Design review: a minibinder against a RinA family phage regulator

A site that mixes exposed hydrocarbon with charges of both signs asks a binder to cover greasy side chains without stranding the charged groups beside them. That was the problem posed by this largely helical surface of a RinA family phage transcriptional regulator from Anaerofustis stercorihominis. All structures and binding effects described here were computed, not measured.

Target sequence: MAGYKHVEAMLYDYPLRKKQIEINRLKIRELELRKTELGAVVYDGIKVETSNISNTTEKEAIELYQSKEVLNKKIEKDTLFCKRIETAMSTLGDTERLIVEGKYFEGMRDYEVYRRCGVSKSGYYRLKRGLIEKIGRIINE

Starting binder, 94 residues: SLEASVDRFLRRLRAAVDAGDDKAAREAVMAQMLDGRLRISDGVDVERGEELLRALRAYAPEDDDPDEDEDERRRKRRRAVDRLERRMRRVLAQ

The predicted pose of the binder on its target:
């Protein structure tokens, strides 16, 4: 069973990984715009009449493909990570979900979260420990 | 550089704490965590980056005492920032 601190680290990581996915998708869009410009150059009458220019364009296309593959693999890993967290969260009750969202996704301090949730300090820590243990059982399988 | 990133972060965090602006302090920590995760994703200094992320998570102390006055709360937060800085500097020295 994953340790309590490990589960907490994963929960803190969730919003960061969501943002990373967005950033990496934008990088892919930028690479695709560059690929479109490369194709437009070849198509739009800036034609390669020499093998030298053709080889340079081919090298650039290979480099763009490799860069996109690296980004796609990062996105896949982060997407799977986020899906594991989302699946675990689907088992939580409303108060437990508010705790995860406030504490780990928004970075709120514990007392801000339990005051927002309307639970006692001791009740909050009991609920938090229980939800972390529940999530740990779900994501470590 | 990673050292420059940490220096900027600590200045931002101290400014927020000195202003009594808890939202700004939270935002500074979350922004630094994102920067750290991005560096790790790029394969840059992964081991120190993971240690810095652990340090940032530890900064968010849970207990405010509703009976504390504002000066006591600010001093508590400043001490937490001092502890965070020492931990981050120790990691950077590796």
């Amino acid at each position: 069973m994953a340790g309590y601190k490990h589960v907490e680290a994963m929960l803190y990581d969730y919003p960061l990984r969501k943002k990373q996915i967005e950033i990496n998708r934008l990088k892919i869009r930028e690479l695709e715009l560059r690929k479109t410009e490369l194709g437009a150059v070849v198509y739009d009458g800036i034609k390669v009449e020499t093998s030298n220019i053709s080889n340079t364009t081919e090298k650039e296309a290979i480099e763009l493909y490799q860069s996109k593959e690296v980004l796609n693999k990062k996105i896949e890993k982060d997407t799977l990570f986020c899906k594991r967290i989302e699946t675990a969260m689907s088992t939580l009750g409303d108060t437990e979900r508010l705790i995860v969202e406030g504490k780990y996704f928004e970075g709120m301090r514990d007392y801000e979260v339990y005051r927002r949730c309307g639970v006692s300090k001791s009740g909050y820590y009991r609920l938090k420990r229980g939800l972390i243990e529940k999530i740990g059982r779900i994501i470590n399988e | 550089s990673l050292e420059a990133s940490v220096d900027r972060f600590l200045r931002r965090l101290r400014a927020a704490v000195d202003a009594g602006d808890d939202k700004a302090a939270r935002e500074a920590v979350m922004a630094q965590m994102l920067d750290g995760r991005l560096r790790i994703s790029d394969g840059v200094d992964v081991e120190r980056g993971e240690e810095l992320l652990r340090a940032l998570r530890a900064y968010a102390p849970e207990d405010d005492d509703p009976d504390e006055d504002e000066d006591e709360r600010r001093r508590k937060r400043r001490r937490a920032v001092d502890r965070l800085e020492r931990r981050m500097r120790r990691v950077l020295a590796q």

The binder's second helix lay along the target's L16, K19, Q20 and I23 and reached K74. Its third helix met the target's A9 and Y12, and the following acidic loop approached the target's R109 and Y111. Each design changed the parent sequence, meaning the best binder up to that point.

The first design was A60P, in the binder's third helix, and the prediction was essentially unchanged binding. Alanine had made no steady contact, whereas proline rested against the target's R109. The binder's P61 gained a backbone hydrogen bond to that arginine while its D22 lost a salt bridge to it, so gains and losses may have cancelled. The parent sequence stayed.

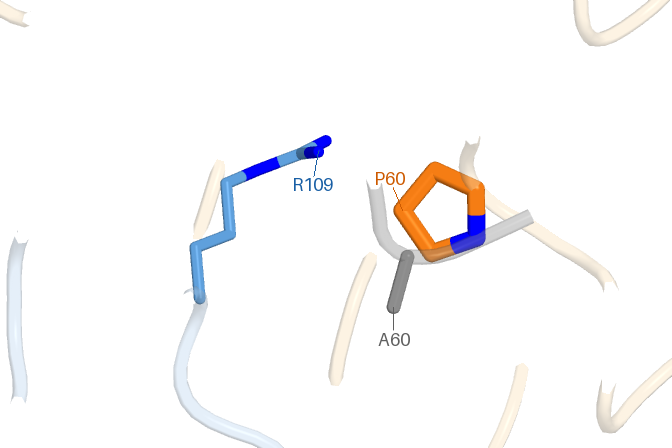
A60P beside the target's R109, with the old side chain in gray, the new one in orange and target residues in blue. Here and below, any dashes link polar atoms that lie close in one sampled model; the text goes by what most predictions agree on, which may be fewer bonds.

The M33Q/R37D variant, altered in the second helix, was predicted to bind far less tightly than the parent sequence and was dropped. M33 had covered the target's Y12 and L16, while R37 had paired with its D13 and lain across L16 and Q20. No reliable pose emerged. Losing hydrophobic cover and bringing an acid near D13 were both plausible causes.

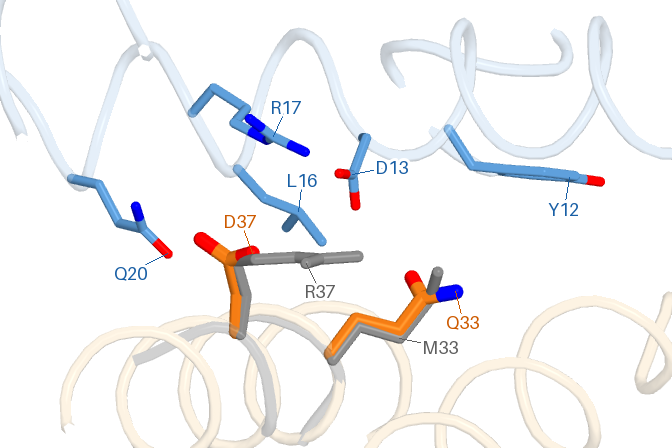
M33Q/R37D overlaid on the parent's pose, with the target's Y12, D13, L16, R17 and Q20.

With D22Y/L38N in the second helix, predicted binding fell, and neither change was kept. Tyrosine leaned on the target's R109 where aspartate had formed a salt bridge. Asparagine hydrogen-bonded to the target's Q20 but gave up leucine's packing against Q20 and I23. The binder shifted, and its R57 left the target's A9 and Y12. The new contacts apparently did not repay the old ones.

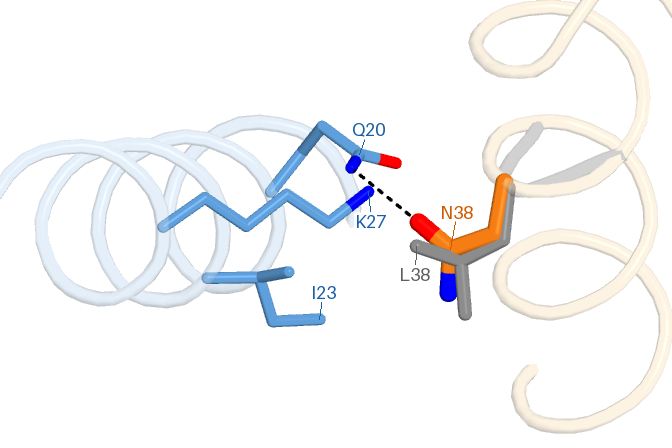
L38N near the target's Q20, I23 and K27, with the parent overlaid on the new pose.

For R26T/R37L, on the same helix, the predicted call was a large loss of binding. R26 had stretched over the target's G107 and M108, a reach that threonine lacks. Leucine at 37 could suit the target's L16 but offered no polar group to D13 or Q20. The variant could not be placed with confidence, leaving both explanations tentative, and it was discarded.

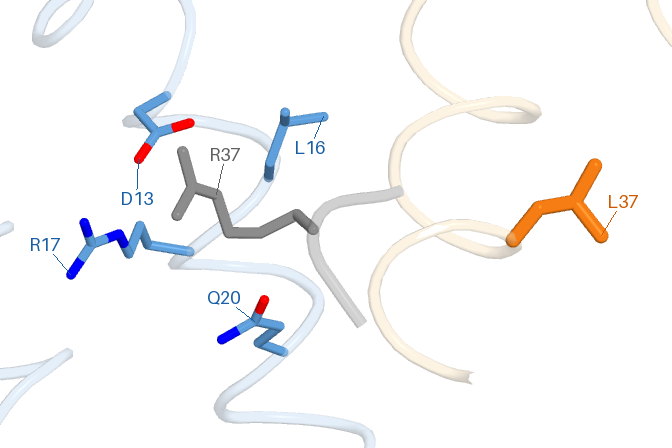
R37L overlaid on the parent's pose, among the target's D13, L16, R17 and Q20.

The L34A/L38E variant was expected to bind much more weakly than the parent sequence and was set aside. These leucines, a helical turn apart, had covered the target's L16, K19, Q20 and I23. No dependable pose was found. Shrinking one and charging the other probably removed too much of a continuous nonpolar surface.

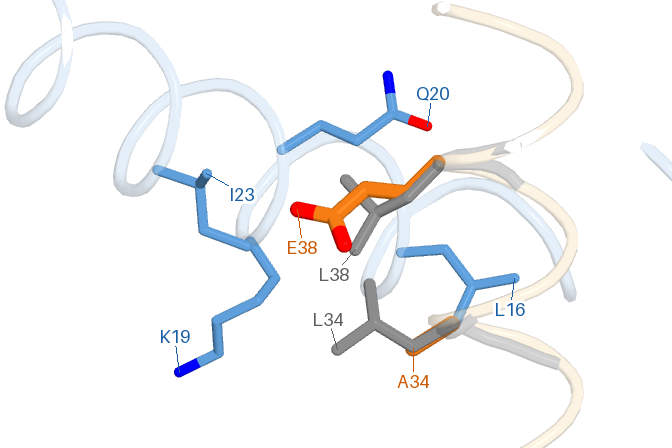
L34A/L38E overlaid on the parent's pose, facing the target's L16, K19, Q20 and I23.

With Q32M in place, predicted binding rose, and this design became the parent sequence. Neither glutamine nor methionine at this second-helix position touched the target steadily, so the contacts did not explain the gain. An effect on the binder's own helical packing was one possibility.

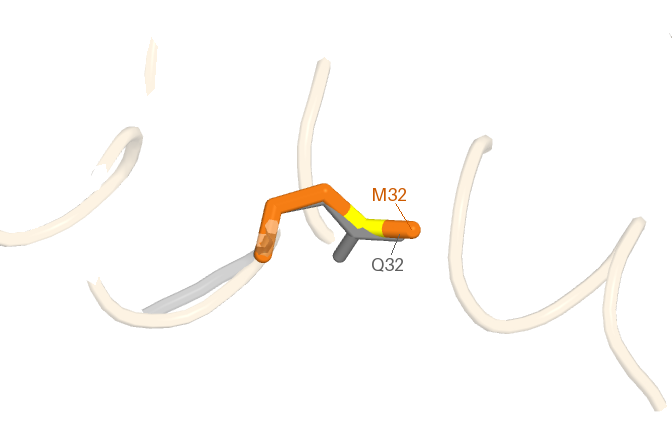
Q32M, with no target residue close enough to be drawn.

M30R/P66D was predicted to reduce binding and was not carried forward. In the second helix, methionine had rested on the target's P15, whereas arginine only grazed its L16 and F105. In the loop, proline had made no steady contact and aspartate merely brushed the target's R115. A charged group probably suited the nonpolar patch poorly, though the loop change could also have contributed.

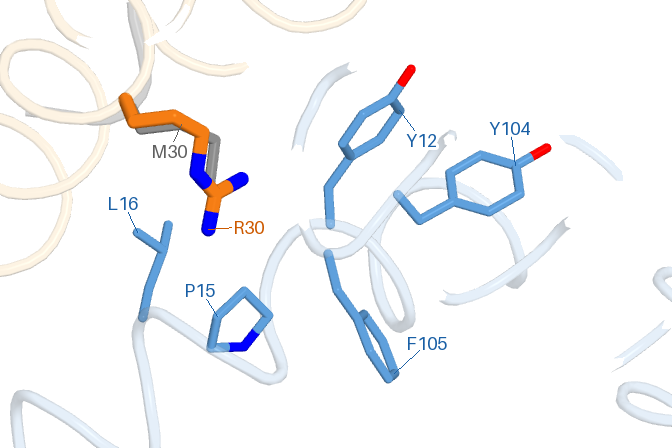
M30R near the target's Y12, P15, L16, Y104 and F105.

Taken alone, S41R gave a variant predicted to bind far less tightly, and the parent sequence stayed. This second-helix serine had hydrogen-bonded through its backbone to the target's K74. With arginine there was no trustworthy pose. Its bulk may have prevented that close approach, and its charge would have been unwelcome beside a lysine.

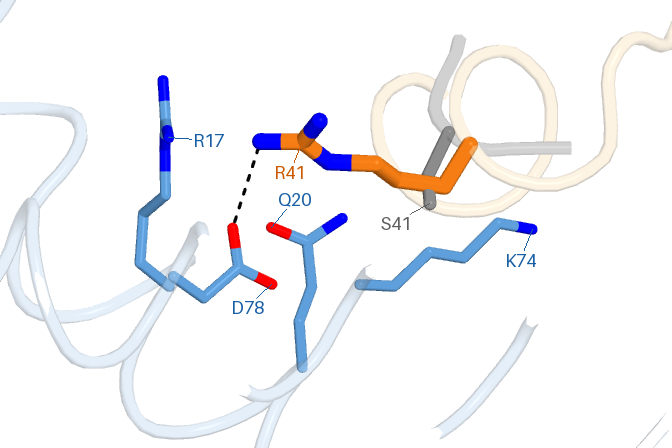
S41R with the target's R17, Q20, K74 and D78.

With L34K/D64L in place, predicted binding fell steeply, and the pair was rejected. L34 had lain against the target's L16 and K19, and the loop's D64 had formed a salt bridge with its R109 and a hydrogen bond with Y111. The complex was too uncertain to interpret. Lysine presumably faced repulsion from K19, while leucine could make neither of aspartate's polar interactions.

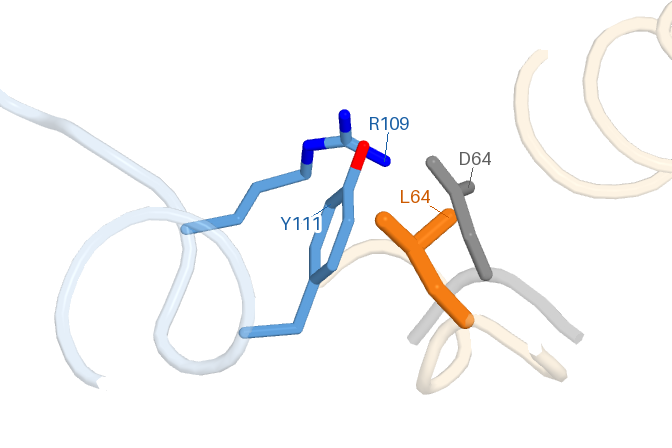
D64L overlaid on the parent's pose, beside the target's R109 and Y111.

The predicted call on R37Q/P61N was greatly enhanced binding, making it the new parent sequence. Glutamine gave up the salt bridge to the target's D13 but stayed against L16, hydrogen-bonded to Q20 and removed a positive charge near R17. In the third helix, proline had rested on the target's R109, whereas asparagine hydrogen-bonded to its E8 and Y12 and lay against the tyrosine. The binder's Y59 and A60 gained backbone hydrogen bonds to the target's R109 and K103, respectively. Neutral amides seemed well matched to these mixed-charge surroundings, but neither change could be credited separately.

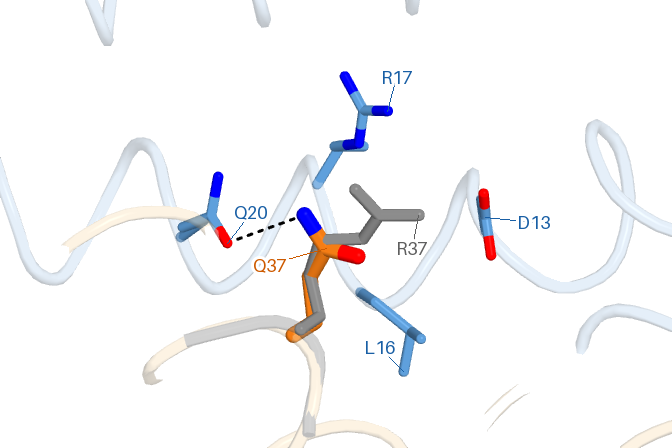
R37Q among the target's D13, L16, R17 and Q20.

The R26F/R77L variant was predicted to bind much less tightly than this parent and was dropped. R26 had covered the target's G107 and M108 and paired with E112, while phenylalanine settled against Y12, F105, E106 and G107. In the fourth helix, leucine removed a charge near the target's R109 but lost arginine's hydrogen bond to Y111. The binder moved, and its S41 and D42 both let go of the target's K74. The aromatic packing may have come at the expense of that distant anchor.

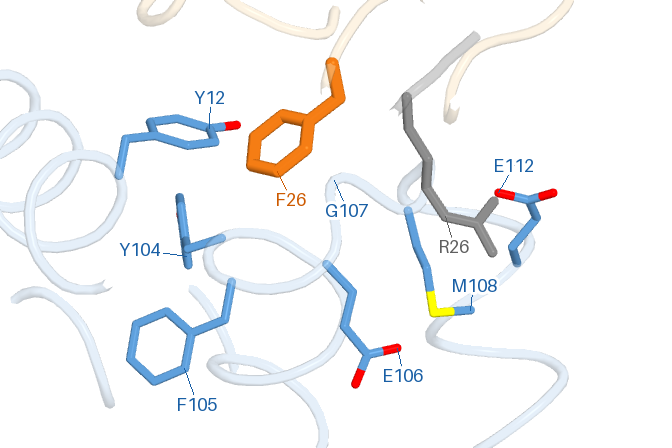
R26F with the target's Y12, Y104, F105, E106, G107, M108 and E112.

With A60E/N61W in the third helix, modelled binding dropped sharply, and the parent was retained. Glutamate lost alanine's contacts with the target's Y12 and K103. Tryptophan lay against the target's R109 in place of asparagine's hydrogen bonds to E8 and Y12. The pose moved, and the binder's E62 and D64 lost their bonds to R109. Disturbing this short stretch appeared to unseat the adjoining loop too.

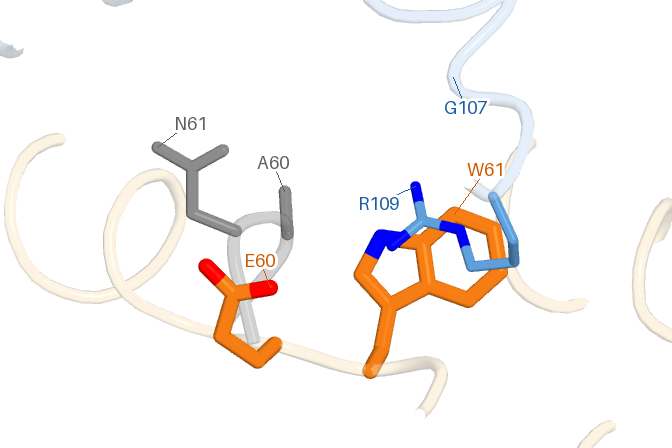
A60E/N61W near the target's G107 and R109, with the parent overlaid on the new pose.

D64S/P66S, both in the loop, was predicted to do little to binding and was not adopted. Serine at 64 kept contact with the target's Y111 but lost the salt bridge to R109. Serine at 66 gave up proline's packing against the target's Y111 and R115. New hydrogen bonds, from the binder's S41 to the target's Q20 and from its Y59 to R109, may have compensated.

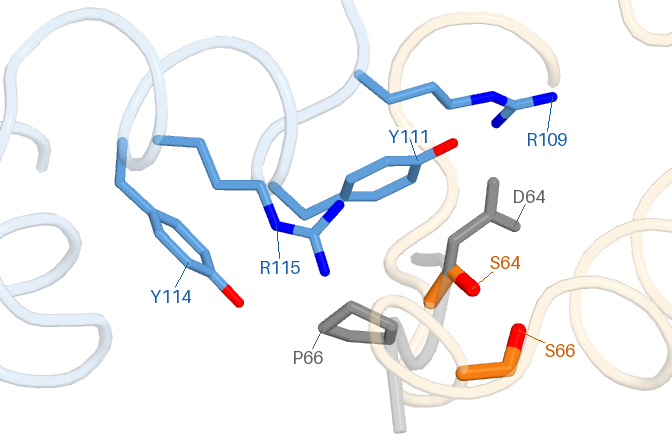
D64S/P66S beside the target's R109, Y111, Y114 and R115.

On its own, D63W was expected to bind about as tightly as the parent sequence, which stayed. This loop aspartate had sat near the target's similarly charged D110. Tryptophan removed that pairing and hydrogen-bonded to the target's Y125. The lack of a net gain suggested a peripheral position.

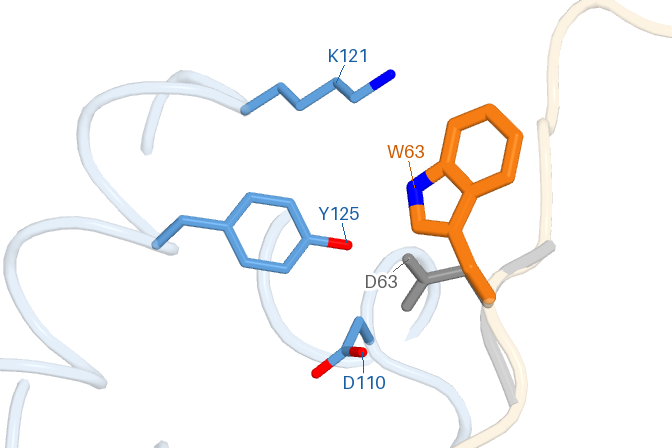
D63W with the target's D110, K121 and Y125.

With S41L in place, predicted binding fell a long way, and the change was discarded. Leucine pressed against the target's K74, but the backbone hydrogen bond to that lysine disappeared. Since uncharged leucine and charged arginine had both fared badly here, size seemed the likeliest shared problem.

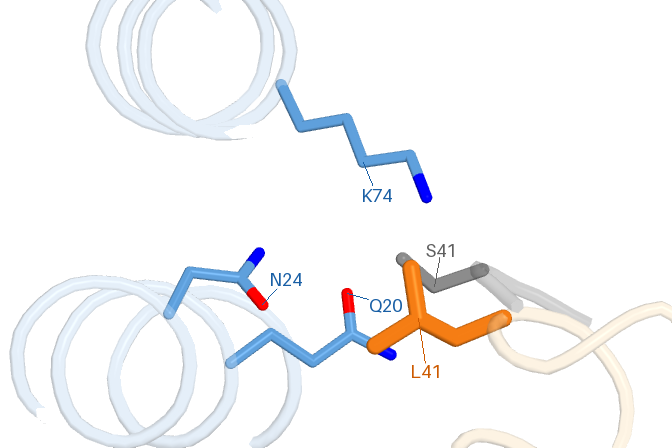
S41L near the target's Q20, N24 and K74.

For D22N/L34E, the predicted call was no appreciable difference, so the parent stood. Asparagine replaced an acid near the target's E112 and hydrogen-bonded to both Y111 and E112. Glutamate lost leucine's contact with the target's L16 but stayed against K19 and formed a salt bridge with it. The binder's L38 also left the target's I23. Better polar pairing apparently offset the lost nonpolar contact.

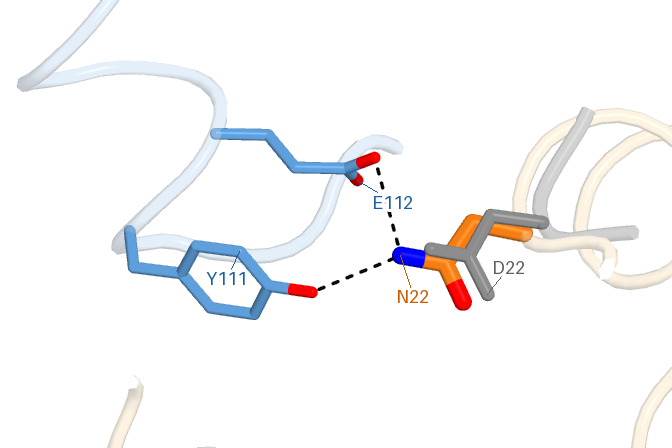
D22N beside the target's Y111 and E112.

By itself, D22K was predicted to bind about as well as the parent and was not kept. Reversing the charge near the target's E112 might have created a salt bridge, but lysine only skimmed Y111 and E112. The binder's R77 also lost its hydrogen bond to Y111. Charge at position 22 seemed to matter little.

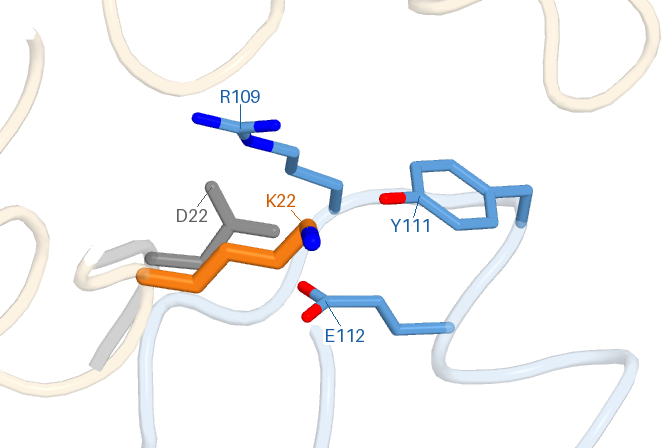
D22K near the target's R109, Y111 and E112.

With M30F/R54D in place, predicted binding rose, and this became the parent sequence. Methionine had by then been making only glancing contacts, whereas phenylalanine sat against the target's P15 and L16. The binder's R26 gained a hydrogen bond to the backbone of the target's E106, although its A60 lost the one to K103. Position 54, in the third helix, made no steady contact before or after. A broad ring filling the nonpolar patch was the more visible explanation, but R54D could have helped indirectly.

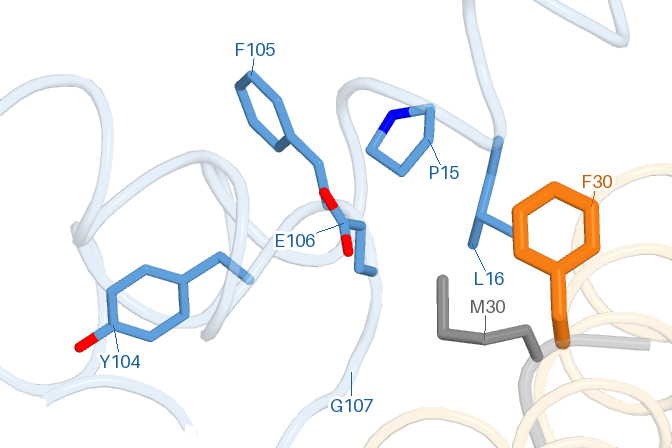
M30F with the target's P15, L16, Y104, F105, E106 and G107.

A60L was predicted to leave binding about level and was not adopted. Leucine lay against the target's Y12, as alanine had, and restored the backbone hydrogen bond to K103. Meanwhile the binder's F30 moved from the target's P15 and L16 to E106 and G107, so the extra bulk seemed mainly to redistribute contacts.

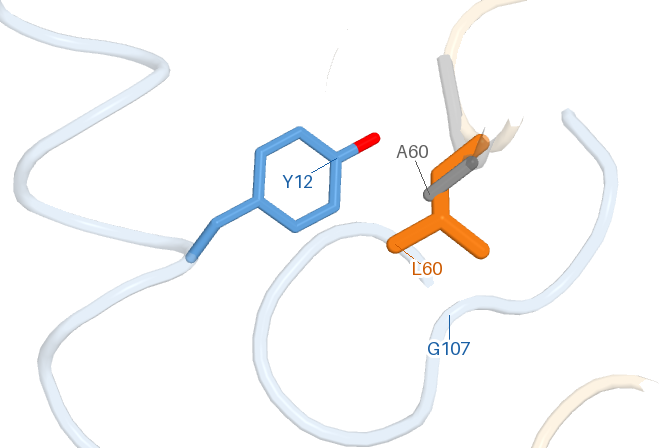
A60L beside the target's Y12 and G107.

The best design overall carried M30F/Q32M/R37Q/R54D/P61N. It had a confidently modelled interface and was predicted to bind far better than the starting binder.

Final sequence: SLEASVDRFLRRLRAAVDAGDDKAAREAVFAMMLDGQLRISDGVDVERGEELLDALRAYANEDDDPDEDEDERRRKRRRAVDRLERRMRRVLAQ

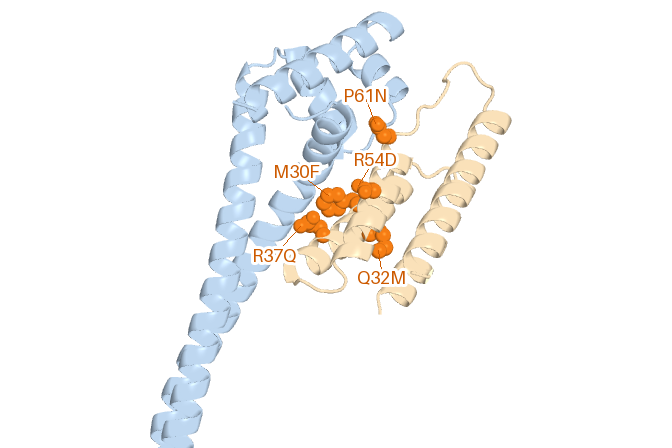
The whole final complex, with the target in pale blue, the binder in pale orange and side chains that differ from the start as orange spheres.

The predictions favored a binder whose second helix covered the target's P15, L16, K19 and I23, with phenylalanine at 30, methionine at 33 and leucines at 34 and 38. Glutamate at 34 was tolerated alongside D22N, probably because it could pair with K19. Neutral amides at 37 and 61, introduced together, suited the target's L16 and Q20 and its E8 and Y12, respectively. Small serine at 41, next to D42, appeared to secure the target's K74, while arginine at 26 spanned its E106 to M108. Methionine at 32 helped without steady target contact, and positions 22, 60, 63, 64 and 66 each accepted some variation.

The clearest thing to avoid was bulk at binder position 41. On the less direct evidence of paired changes, the predictions also disfavored a positive charge at 30 or 34, polar replacements at 33 or 38, aspartate or leucine at 37, loss of the arginine at 26, and an acid at 60 beside a large aromatic at 61.